The binder covers a largely hydrophobic, helical surface of a CBS domain-containing protein from Halobacteria, with charged and polar side chains around its rim.

Target: MPVGDLATEDVVTVDPSTTIKEIAQQFSSEGVGSVVVVEDGEPRGIVTDREIALAVGEHDDISEMTAEDVMAENPETINQNEEGFAVAKKLGEAKVRRLPVVDDDGKLVGIVTLDDVVATVGEEMTSIADVIESQSPGYSA

Starting design, an 84-residue minibinder: SNYFLRDDEEAMERFVDFMNAFVRVAEAYLNGASEKELSRAAADFRKAFNKLKPYLNPEFVEKIIKALRKIFGDEEFVKRLLGQ

This is the structural model for those sequences.
Amino acid sequence: MPVGDLATEDVVTVDPSTTIKEIAQQFSSEGVGSVVVVEDGEPRGIVTDREIALAVGEHDDISEMTAEDVMAENPETINQNEEGFAVAKKLGEAKVRRLPVVDDDGKLVGIVTLDDVVATVGEEMTSIADVIESQSPGYSA
Amino acid sequence: SNYFLRDDEEAMERFVDFMNAFVRVAEAYLNGASEKELSRAAADFRKAFNKLKPYLNPEFVEKIIKALRKIFGDEEFVKRLLGQ
Repeated sequence: MPVGDLATEDVVTVDPSTTIKEIAQQFSSEGVGSVVVVEDGEPRGIVTDREIALAVGEHDDISEMTAEDVMAENPETINQNEEGFAVAKKLGEAKVRRLPVVDDDGKLVGIVTLDDVVATVGEEMTSIADVIESQSPGYSA
Repeated sequence: SNYFLRDDEEAMERFVDFMNAFVRVAEAYLNGASEKELSRAAADFRKAFNKLKPYLNPEFVEKIIKALRKIFGDEEFVKRLLGQ
């Protein structure tokens, strides 16, 4: 199943200049634990409650700090046309629970999580087997 | 999550390990690997799946087993993957 079909399109985004106070307000009002920092439609970073907590511990005054000051920069992403089984590998390698989904122009189109892949695990296993068979010159069917 | 009994960092790690083990056993089976290679991949898959199962709702475990039967079409091999 293409990642674009797994992904949640209603991702909460902010500008690089958005203050961490405003981001914390977004966490509360939207019921989310992370936001994607977007510039020119492209994911530039991710801010989670962890990044904000670390900033509180590391700085004397956070009142004017922004998304770009605290974000995890250059997040690992996945293209909407990749297969859903690629998500689990990327999540594991990057040690993240979610990936921004991008189109061929690098524009943010959604977010995908481990739960999305687990929900479709049977279909992902089938897709893996189909790819293996299509590439196999050997003893298979 | 409707699919996990426990949804934590360990559950994610177990699921990733399971998917990797599935890729290896599917490669071994579908590409006609030696029995030695297939037995190793099958044992690794069984171990990874058994480590994942405590984190999953039983309904979801059954969906995985159903997928294994569809993919391999070989009940004796599926029993071997399940340790039965």

Binder helices 1 and 3 lie along the target from about Leu114 to Glu133, while the binder's N-terminal loop sits near target Arg97 and Val118. All structures and binding outcomes here are computational estimates, and none has been tested at the bench. Each mutant is made from, and compared with, the best design so far, called the template.

## Positions 7, 22 and 27

The first mutant changes binder Asp7 to Glu, Phe22 to Leu and Glu27 to Arg. Asp7, in the loop, forms a salt bridge with target Arg97. On helix 1, Phe22 rests against target Met125 and Ile128, and Glu27 against Ile132. The mutant ranks worse and is set aside. It cannot be placed reliably on the target, and no single mutation can be blamed.

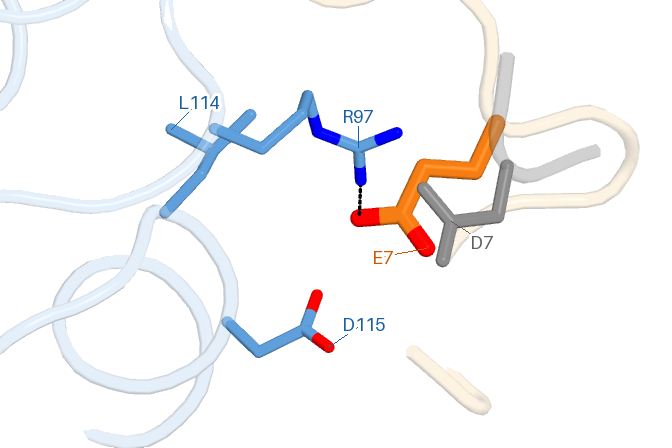
Asp7 to Glu near target Arg97, Leu114 and Asp115, with the old side chain gray, the new one orange and target residues blue. Only one of the repeated predictions is pictured each time, with dashes for its possible hydrogen bonds; some don't hold up in repeat predictions, and the text doesn't count them.

## Position 7

Binder Asp7 to Leu replaces a carboxylate that pairs with target Arg97 but also lies near the like-charged Asp115. Predicted binding is far weaker. No dependable pose emerges, though the salt bridge may be worth more than relief from the repulsion.

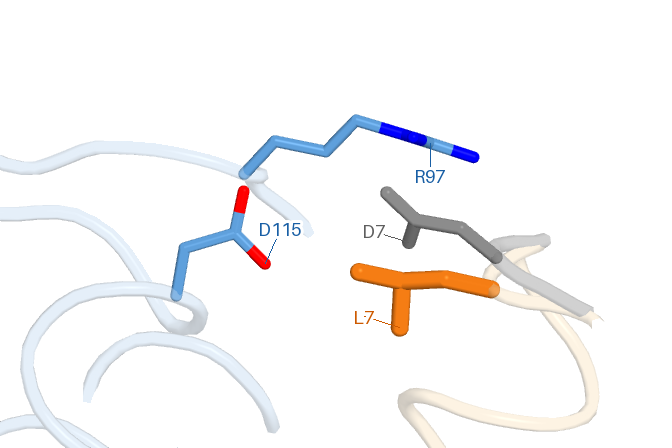
Asp7 to Leu, with target Arg97 and Asp115.

## Positions 12 and 23

On binder helix 1, Met12 to Leu comes with Val23 to Thr. Met12 touches target Leu114, and Val23 touches Ile128. This mutant ranks better and becomes the template. Leu12 keeps Leu114 and adds target Leu91 and Gly92, while Thr23 stays on Ile128. A snugger fit of branched leucine in this nonpolar patch is plausible, but the two mutations are not tested separately.

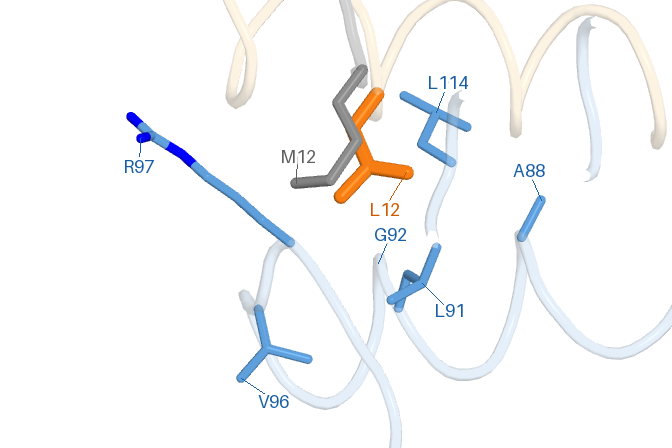
Met12 to Leu among target residues including Leu91, Gly92 and Leu114.

## Tryptophan at 22

Binder Phe22 to Trp enlarges the ring lying on target Met125 and Ile128. The result is a much poorer predicted binder, with no trustworthy placement. The indole may be too bulky for the space between the helices.

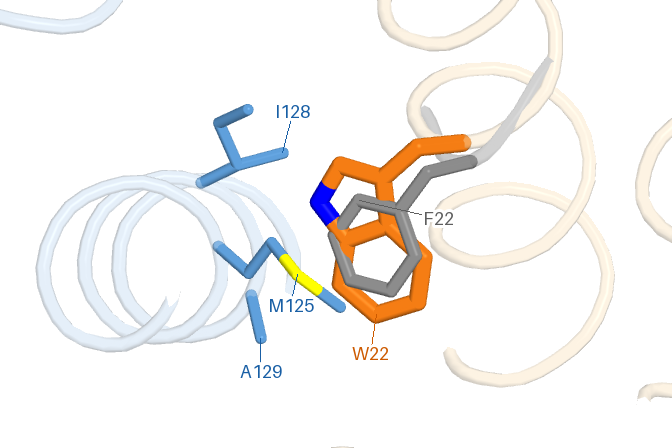
Phe22 to Trp, overlaid on the template's pose, with target Met125, Ile128 and Ala129.

## Arginine at 22

Binder Phe22 to Arg puts a charge at the same contact with target Met125 and Ile128. It ranks far worse, and its position on the target is uncertain. Burying a guanidinium group against nonpolar side chains is probably costly.

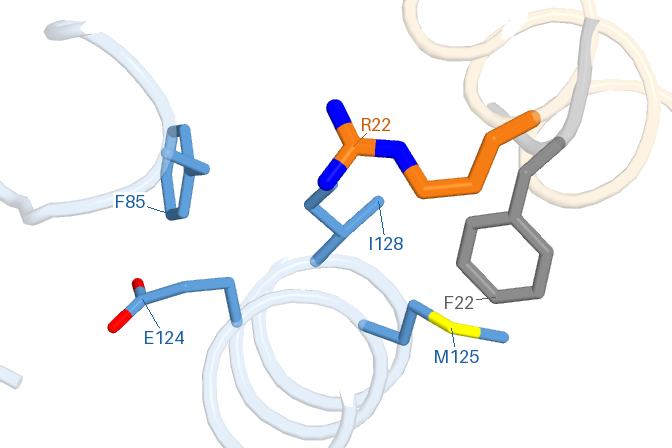
Phe22 to Arg, overlaid on the template's pose, with target Phe85, Glu124, Met125 and Ile128.

## Positions 23, 26 and 30

Helix 1 takes Thr23 to Ile, Ala26 to Tyr and Leu30 to Lys. Thr23 touches target Ile128, Ala26 just grazes Ile132, and Leu30 covers Ala129, Ile132 and Glu133. The mutant is predicted to bind more weakly. Ile23 keeps its partner, Tyr26 takes over the leucine's patch and hydrogen-bonds to target Glu133, and Lys30 forms a salt bridge with that glutamate. These contacts look favorable and do not explain the loss.

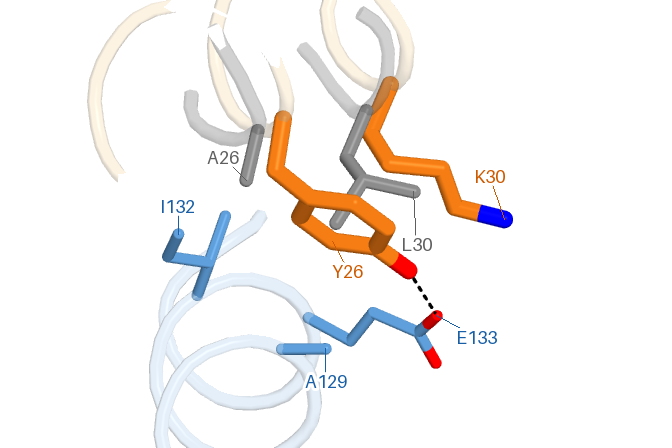
Leu30 to Lys and Ala26 to Tyr, with target Ala129, Ile132 and Glu133.

## Position 4

Phe4 to Tyr adds a hydroxyl to a binder loop residue that leans on target Val118. Predicted binding is stronger, and the mutation is kept. Tyr4 now lies against target Ala72 and Val96, with a backbone hydrogen bond to Arg97, and binder Tyr3 gains target Ile46, Ala72 and Val96. The more polar ring seems to favor a different placement of the loop.

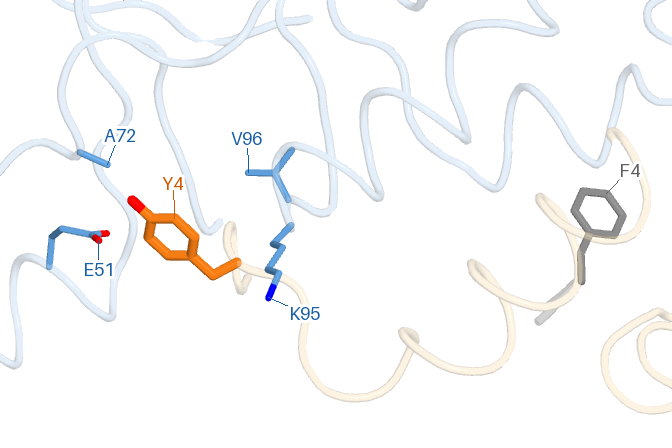
Phe4 to Tyr, the old binder overlaid on the new pose, with target Glu51, Ala72, Lys95 and Val96.

## Positions 15 and 67

Binder Phe15 to Ile is paired with Ala67 to Met. Phe15 sits among target Ala88, Leu114, Val117, Val118 and Val121, while Ala67, on helix 3, faces Gly122 and Met125. This is expected to be a far weaker binder, and it has no reliable pose. Isoleucine may underfill the pocket, methionine may crowd the close approach to the glycine, or both.

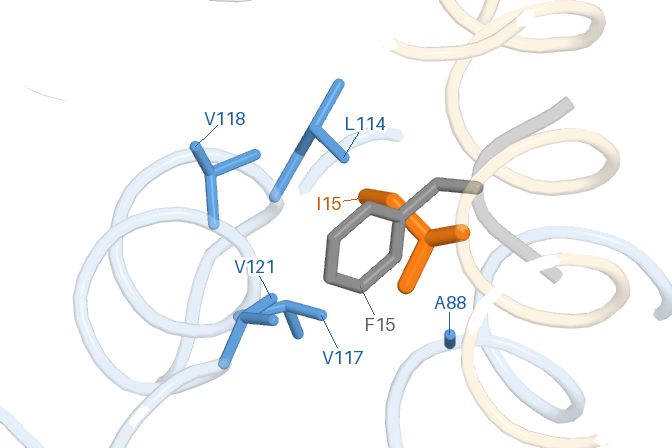
Phe15 to Ile, with target Ala88, Leu114, Val117, Val118 and Val121.

## Position 3

Binder Tyr3 to Phe removes a hydroxyl from a residue that contacts target Ile46, Ala72, Val96 and Arg98 and pairs backbones with Arg97. The mutant ranks about the same, so Tyr3 stays. Phe3 meets target Arg50 instead, and binder Leu5 loses its backbone bond to Lys95, but binder Arg6 escapes the like charge of Arg50. Gains and losses may cancel.

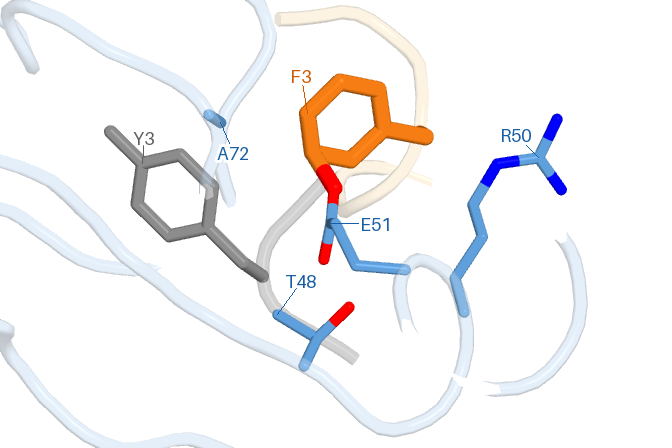
Tyr3 to Phe, the old binder overlaid on the new pose, with target Thr48, Arg50, Glu51 and Ala72.

## Positions 8 and 15

Here the binder carries Asp8 to Phe and Phe15 to Tyr. Asp8 only brushes target Arg97, and Phe15 occupies its hydrophobic pocket. Predicted binding is much weaker. Phe8 lies against Arg97 and Tyr15 keeps the pocket contacts, but binder Tyr3 and Tyr4 both leave target Ala72, and Tyr4 also leaves Val96. A disturbed loop or a buried hydroxyl could contribute, and this pair cannot distinguish them.

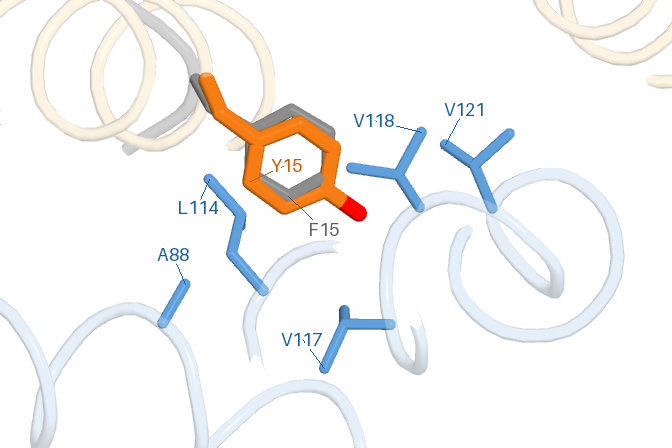
Phe15 to Tyr, with target Ala88, Leu114, Val117, Val118 and Val121.

## Positions 30, 36 and 60

The binder mutations are Leu30 to Gln, Lys36 to Glu and Phe60 to Ile. Leu30 covers target Ala129, Ile132 and Glu133, Lys36 on helix 2 has no stable partner, and Phe60 on helix 3 touches Val118 and Ala119. The mutant is predicted to bind more tightly, and all three enter the template.

Gln30 retains target Ile132 and Glu133, Ile60 retains Val118, and Glu36 stays free. The loop shifts too: binder Ser1 and Tyr3 reach target Thr48 and Asn2 gains a backbone hydrogen bond to Arg98, while both tyrosines leave Ala72 and Tyr4 leaves Val96. That shift may help, but it cannot be traced to one mutation.

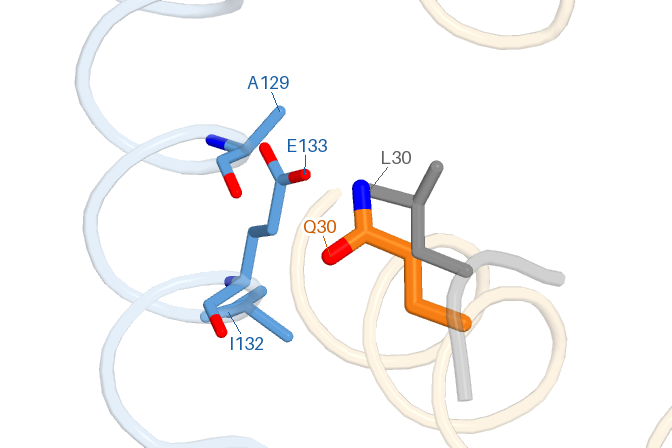
Leu30 to Gln, with target Ala129, Ile132 and Glu133.

## Positions 4, 23 and 27

This mutant combines binder Tyr4 to Val, Thr23 to Tyr and Glu27 to Met. Tyr4 by now lies on target Thr48, Arg50 and Glu51, hydrogen-bonding to the glutamate, while Thr23 touches Ile128 and Glu27 touches Ile132. It is a poorer predicted binder. Tyr23 and Met27 keep those contacts, and Tyr23 adds Ile132, but Val4 finds no lasting partner and binder Asn2 and Tyr3 lose contacts. A loosened loop is the likeliest cause.

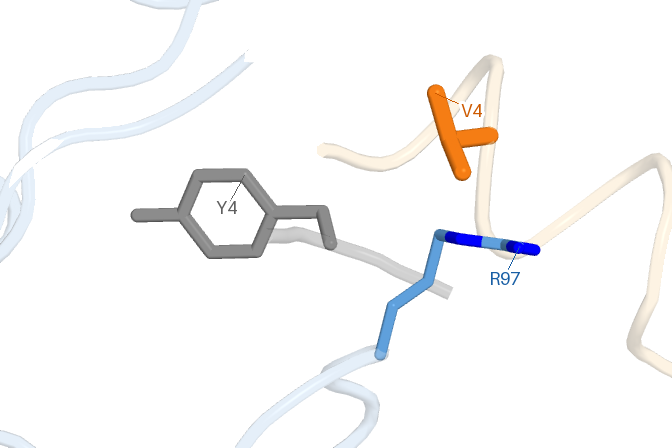
Tyr4 to Val, the old binder overlaid on the new pose, with target Arg97.

## Serine at 22

Binder Phe22 to Ser puts a small polar group where the ring meets target Met125 and Ile128. It ranks far worse. Ser22 scarcely reaches Met125, presumably leaving a gap. Together with tryptophan and arginine, this suggests that both size and nonpolar character matter here.

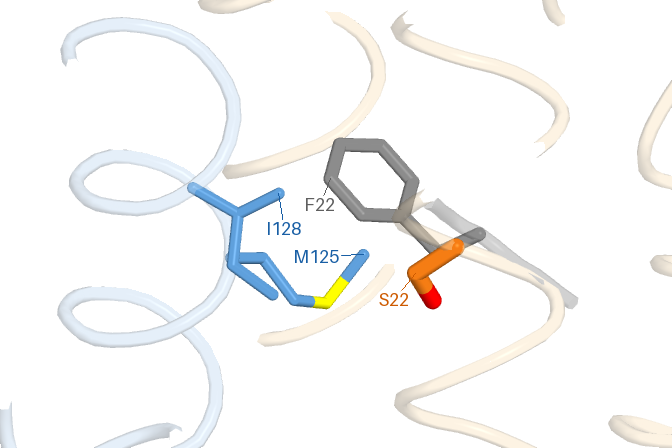
Phe22 to Ser, with target Met125 and Ile128.

## Position 5

Binder Leu5 to Phe alters a loop residue that rests on target Lys95 and Val96 and shares a backbone hydrogen bond with Lys95. Weaker binding is predicted. Phe5 makes no persistent contact, perhaps because the rigid ring cannot fit while the backbones stay paired.

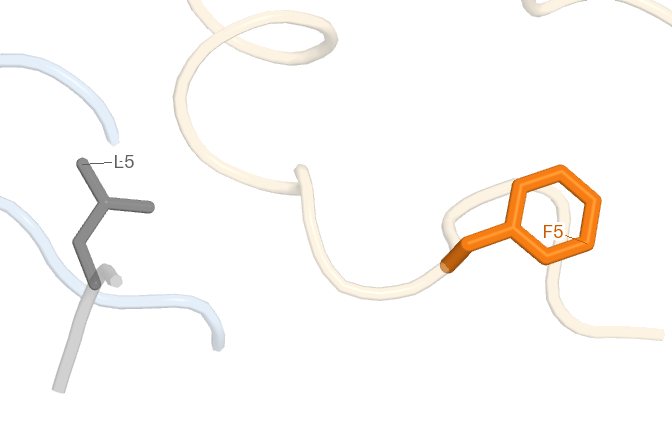
Leu5 to Phe, the old binder overlaid on the new pose, with no target residue near enough to draw.

## Position 15

Binder Phe15 to Tyr now comes alone, in the pocket formed by target Ala88, Leu114, Val117, Val118 and Val121. Predicted binding is essentially unchanged, and the template keeps Phe15. Tyr15 holds Ala88, Val118 and Val121, so the hydroxyl appears tolerable. That points to Asp8 to Phe in the earlier pair, although the template has changed since.

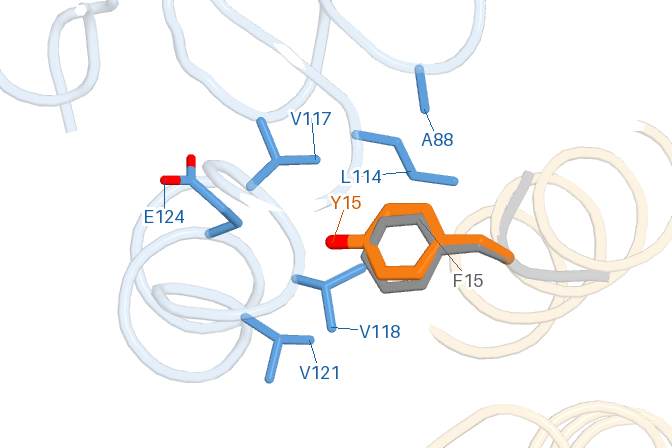
Phe15 to Tyr, with target Ala88, Leu114, Val117, Val118, Val121 and Glu124.

## Positions 6, 18 and 22

The binder takes Arg6 to Trp, Phe18 to Arg and Phe22 to Leu. Arg6 sits near the like charge of target Arg97, both phenylalanines touch Met125, and Phe22 also touches Ile128. The mutant is expected to be a much weaker binder and cannot be positioned with confidence. Poorer hydrophobic cover of Met125 is a reasonable guess, though no mutation is isolated.

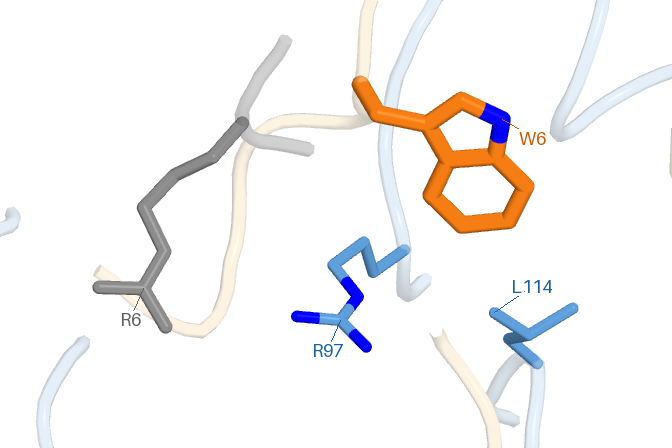
Arg6 to Trp, with target Arg97 and Leu114.

## Position 9

Binder Glu9 to Asp shortens a loop side chain that forms a salt bridge with target Arg97. It ranks better and becomes the template. Asp9 makes the same bridge, so the contacts do not explain the gain, although a shorter side chain may give up less freedom on pairing.

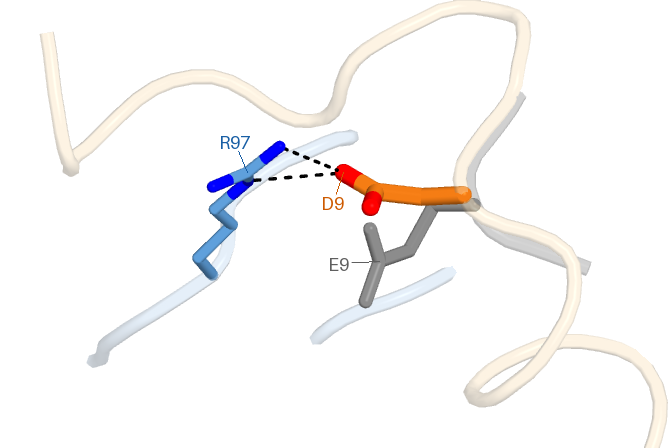
Glu9 to Asp, with target Arg97.

## Position 2

Binder Asn2 to Gln lengthens a residue that hydrogen-bonds to target Ser34 and lies against Arg98, with a backbone hydrogen bond there too. This mutant is predicted to bind more weakly. Gln2 merely skims target Asp115, binder Ser1 and Tyr3 leave Thr48, Tyr3 also leaves Ile46, and Tyr4 picks up Asp115 and Val118. The extra methylene probably upsets the geometry that locates the loop.

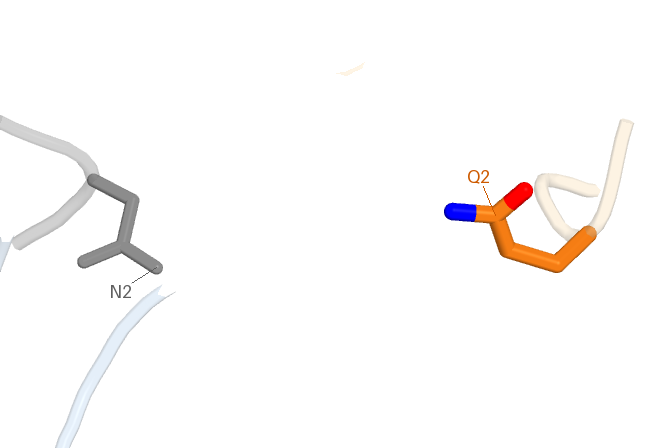
Asn2 to Gln, the old binder overlaid on the new pose, with no target residue near enough to draw.

## What the target wants

The best design is the template that gains Asp9. It carries Phe4 to Tyr, Glu9 to Asp, Met12 to Leu, Val23 to Thr, Leu30 to Gln, Lys36 to Glu and Phe60 to Ile. It ranks far better than the start, and its interface is predicted with confidence.

Final design: SNYYLRDDDEALERFVDFMNAFTRVAEAYQNGASEEELSRAAADFRKAFNKLKPYLNPEIVEKIIKALRKIFGDEEFVKRLLGQ

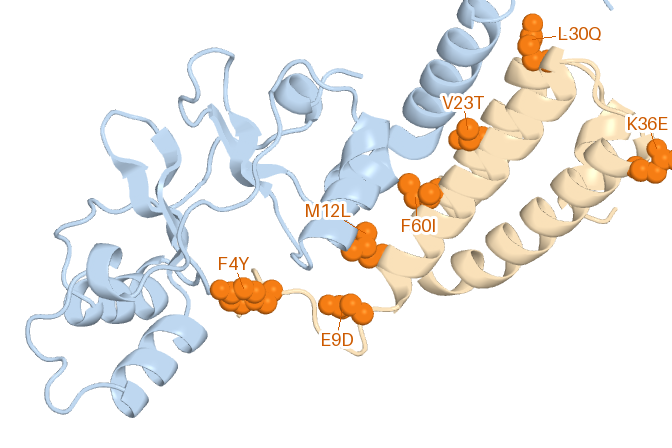
The final complex, with the target pale blue, the binder pale orange and side chains that differ from the start as orange spheres.

The predictions favor a hydrophobic core along the target's helical face. Binder position 15 suits an aromatic ring against target Ala88, Val118 and Val121, with Leu12 nearby on Leu91 and Leu114. Position 22 favors phenylalanine over every larger, charged or small polar replacement tried alone. It surrounds target Met125 together with binder Phe18, Met19, Ile64, Ala67, Leu68 and Ile71. Toward the rim, polar Thr23 and Gln30 are accommodated, though each arrives with other mutations.

In the binder's loop, the predictions favor Asn2 against target Ser34 and Arg98, an aromatic ring at 3, Tyr4 by Glu51, Leu5 along Lys95, and a short acid at 9 for Arg97. They argue against lengthening Asn2, enlarging Leu5 or swapping the loop's aspartates for hydrophobic residues, with the clearest evidence for that last point at Asp7 in the starting design.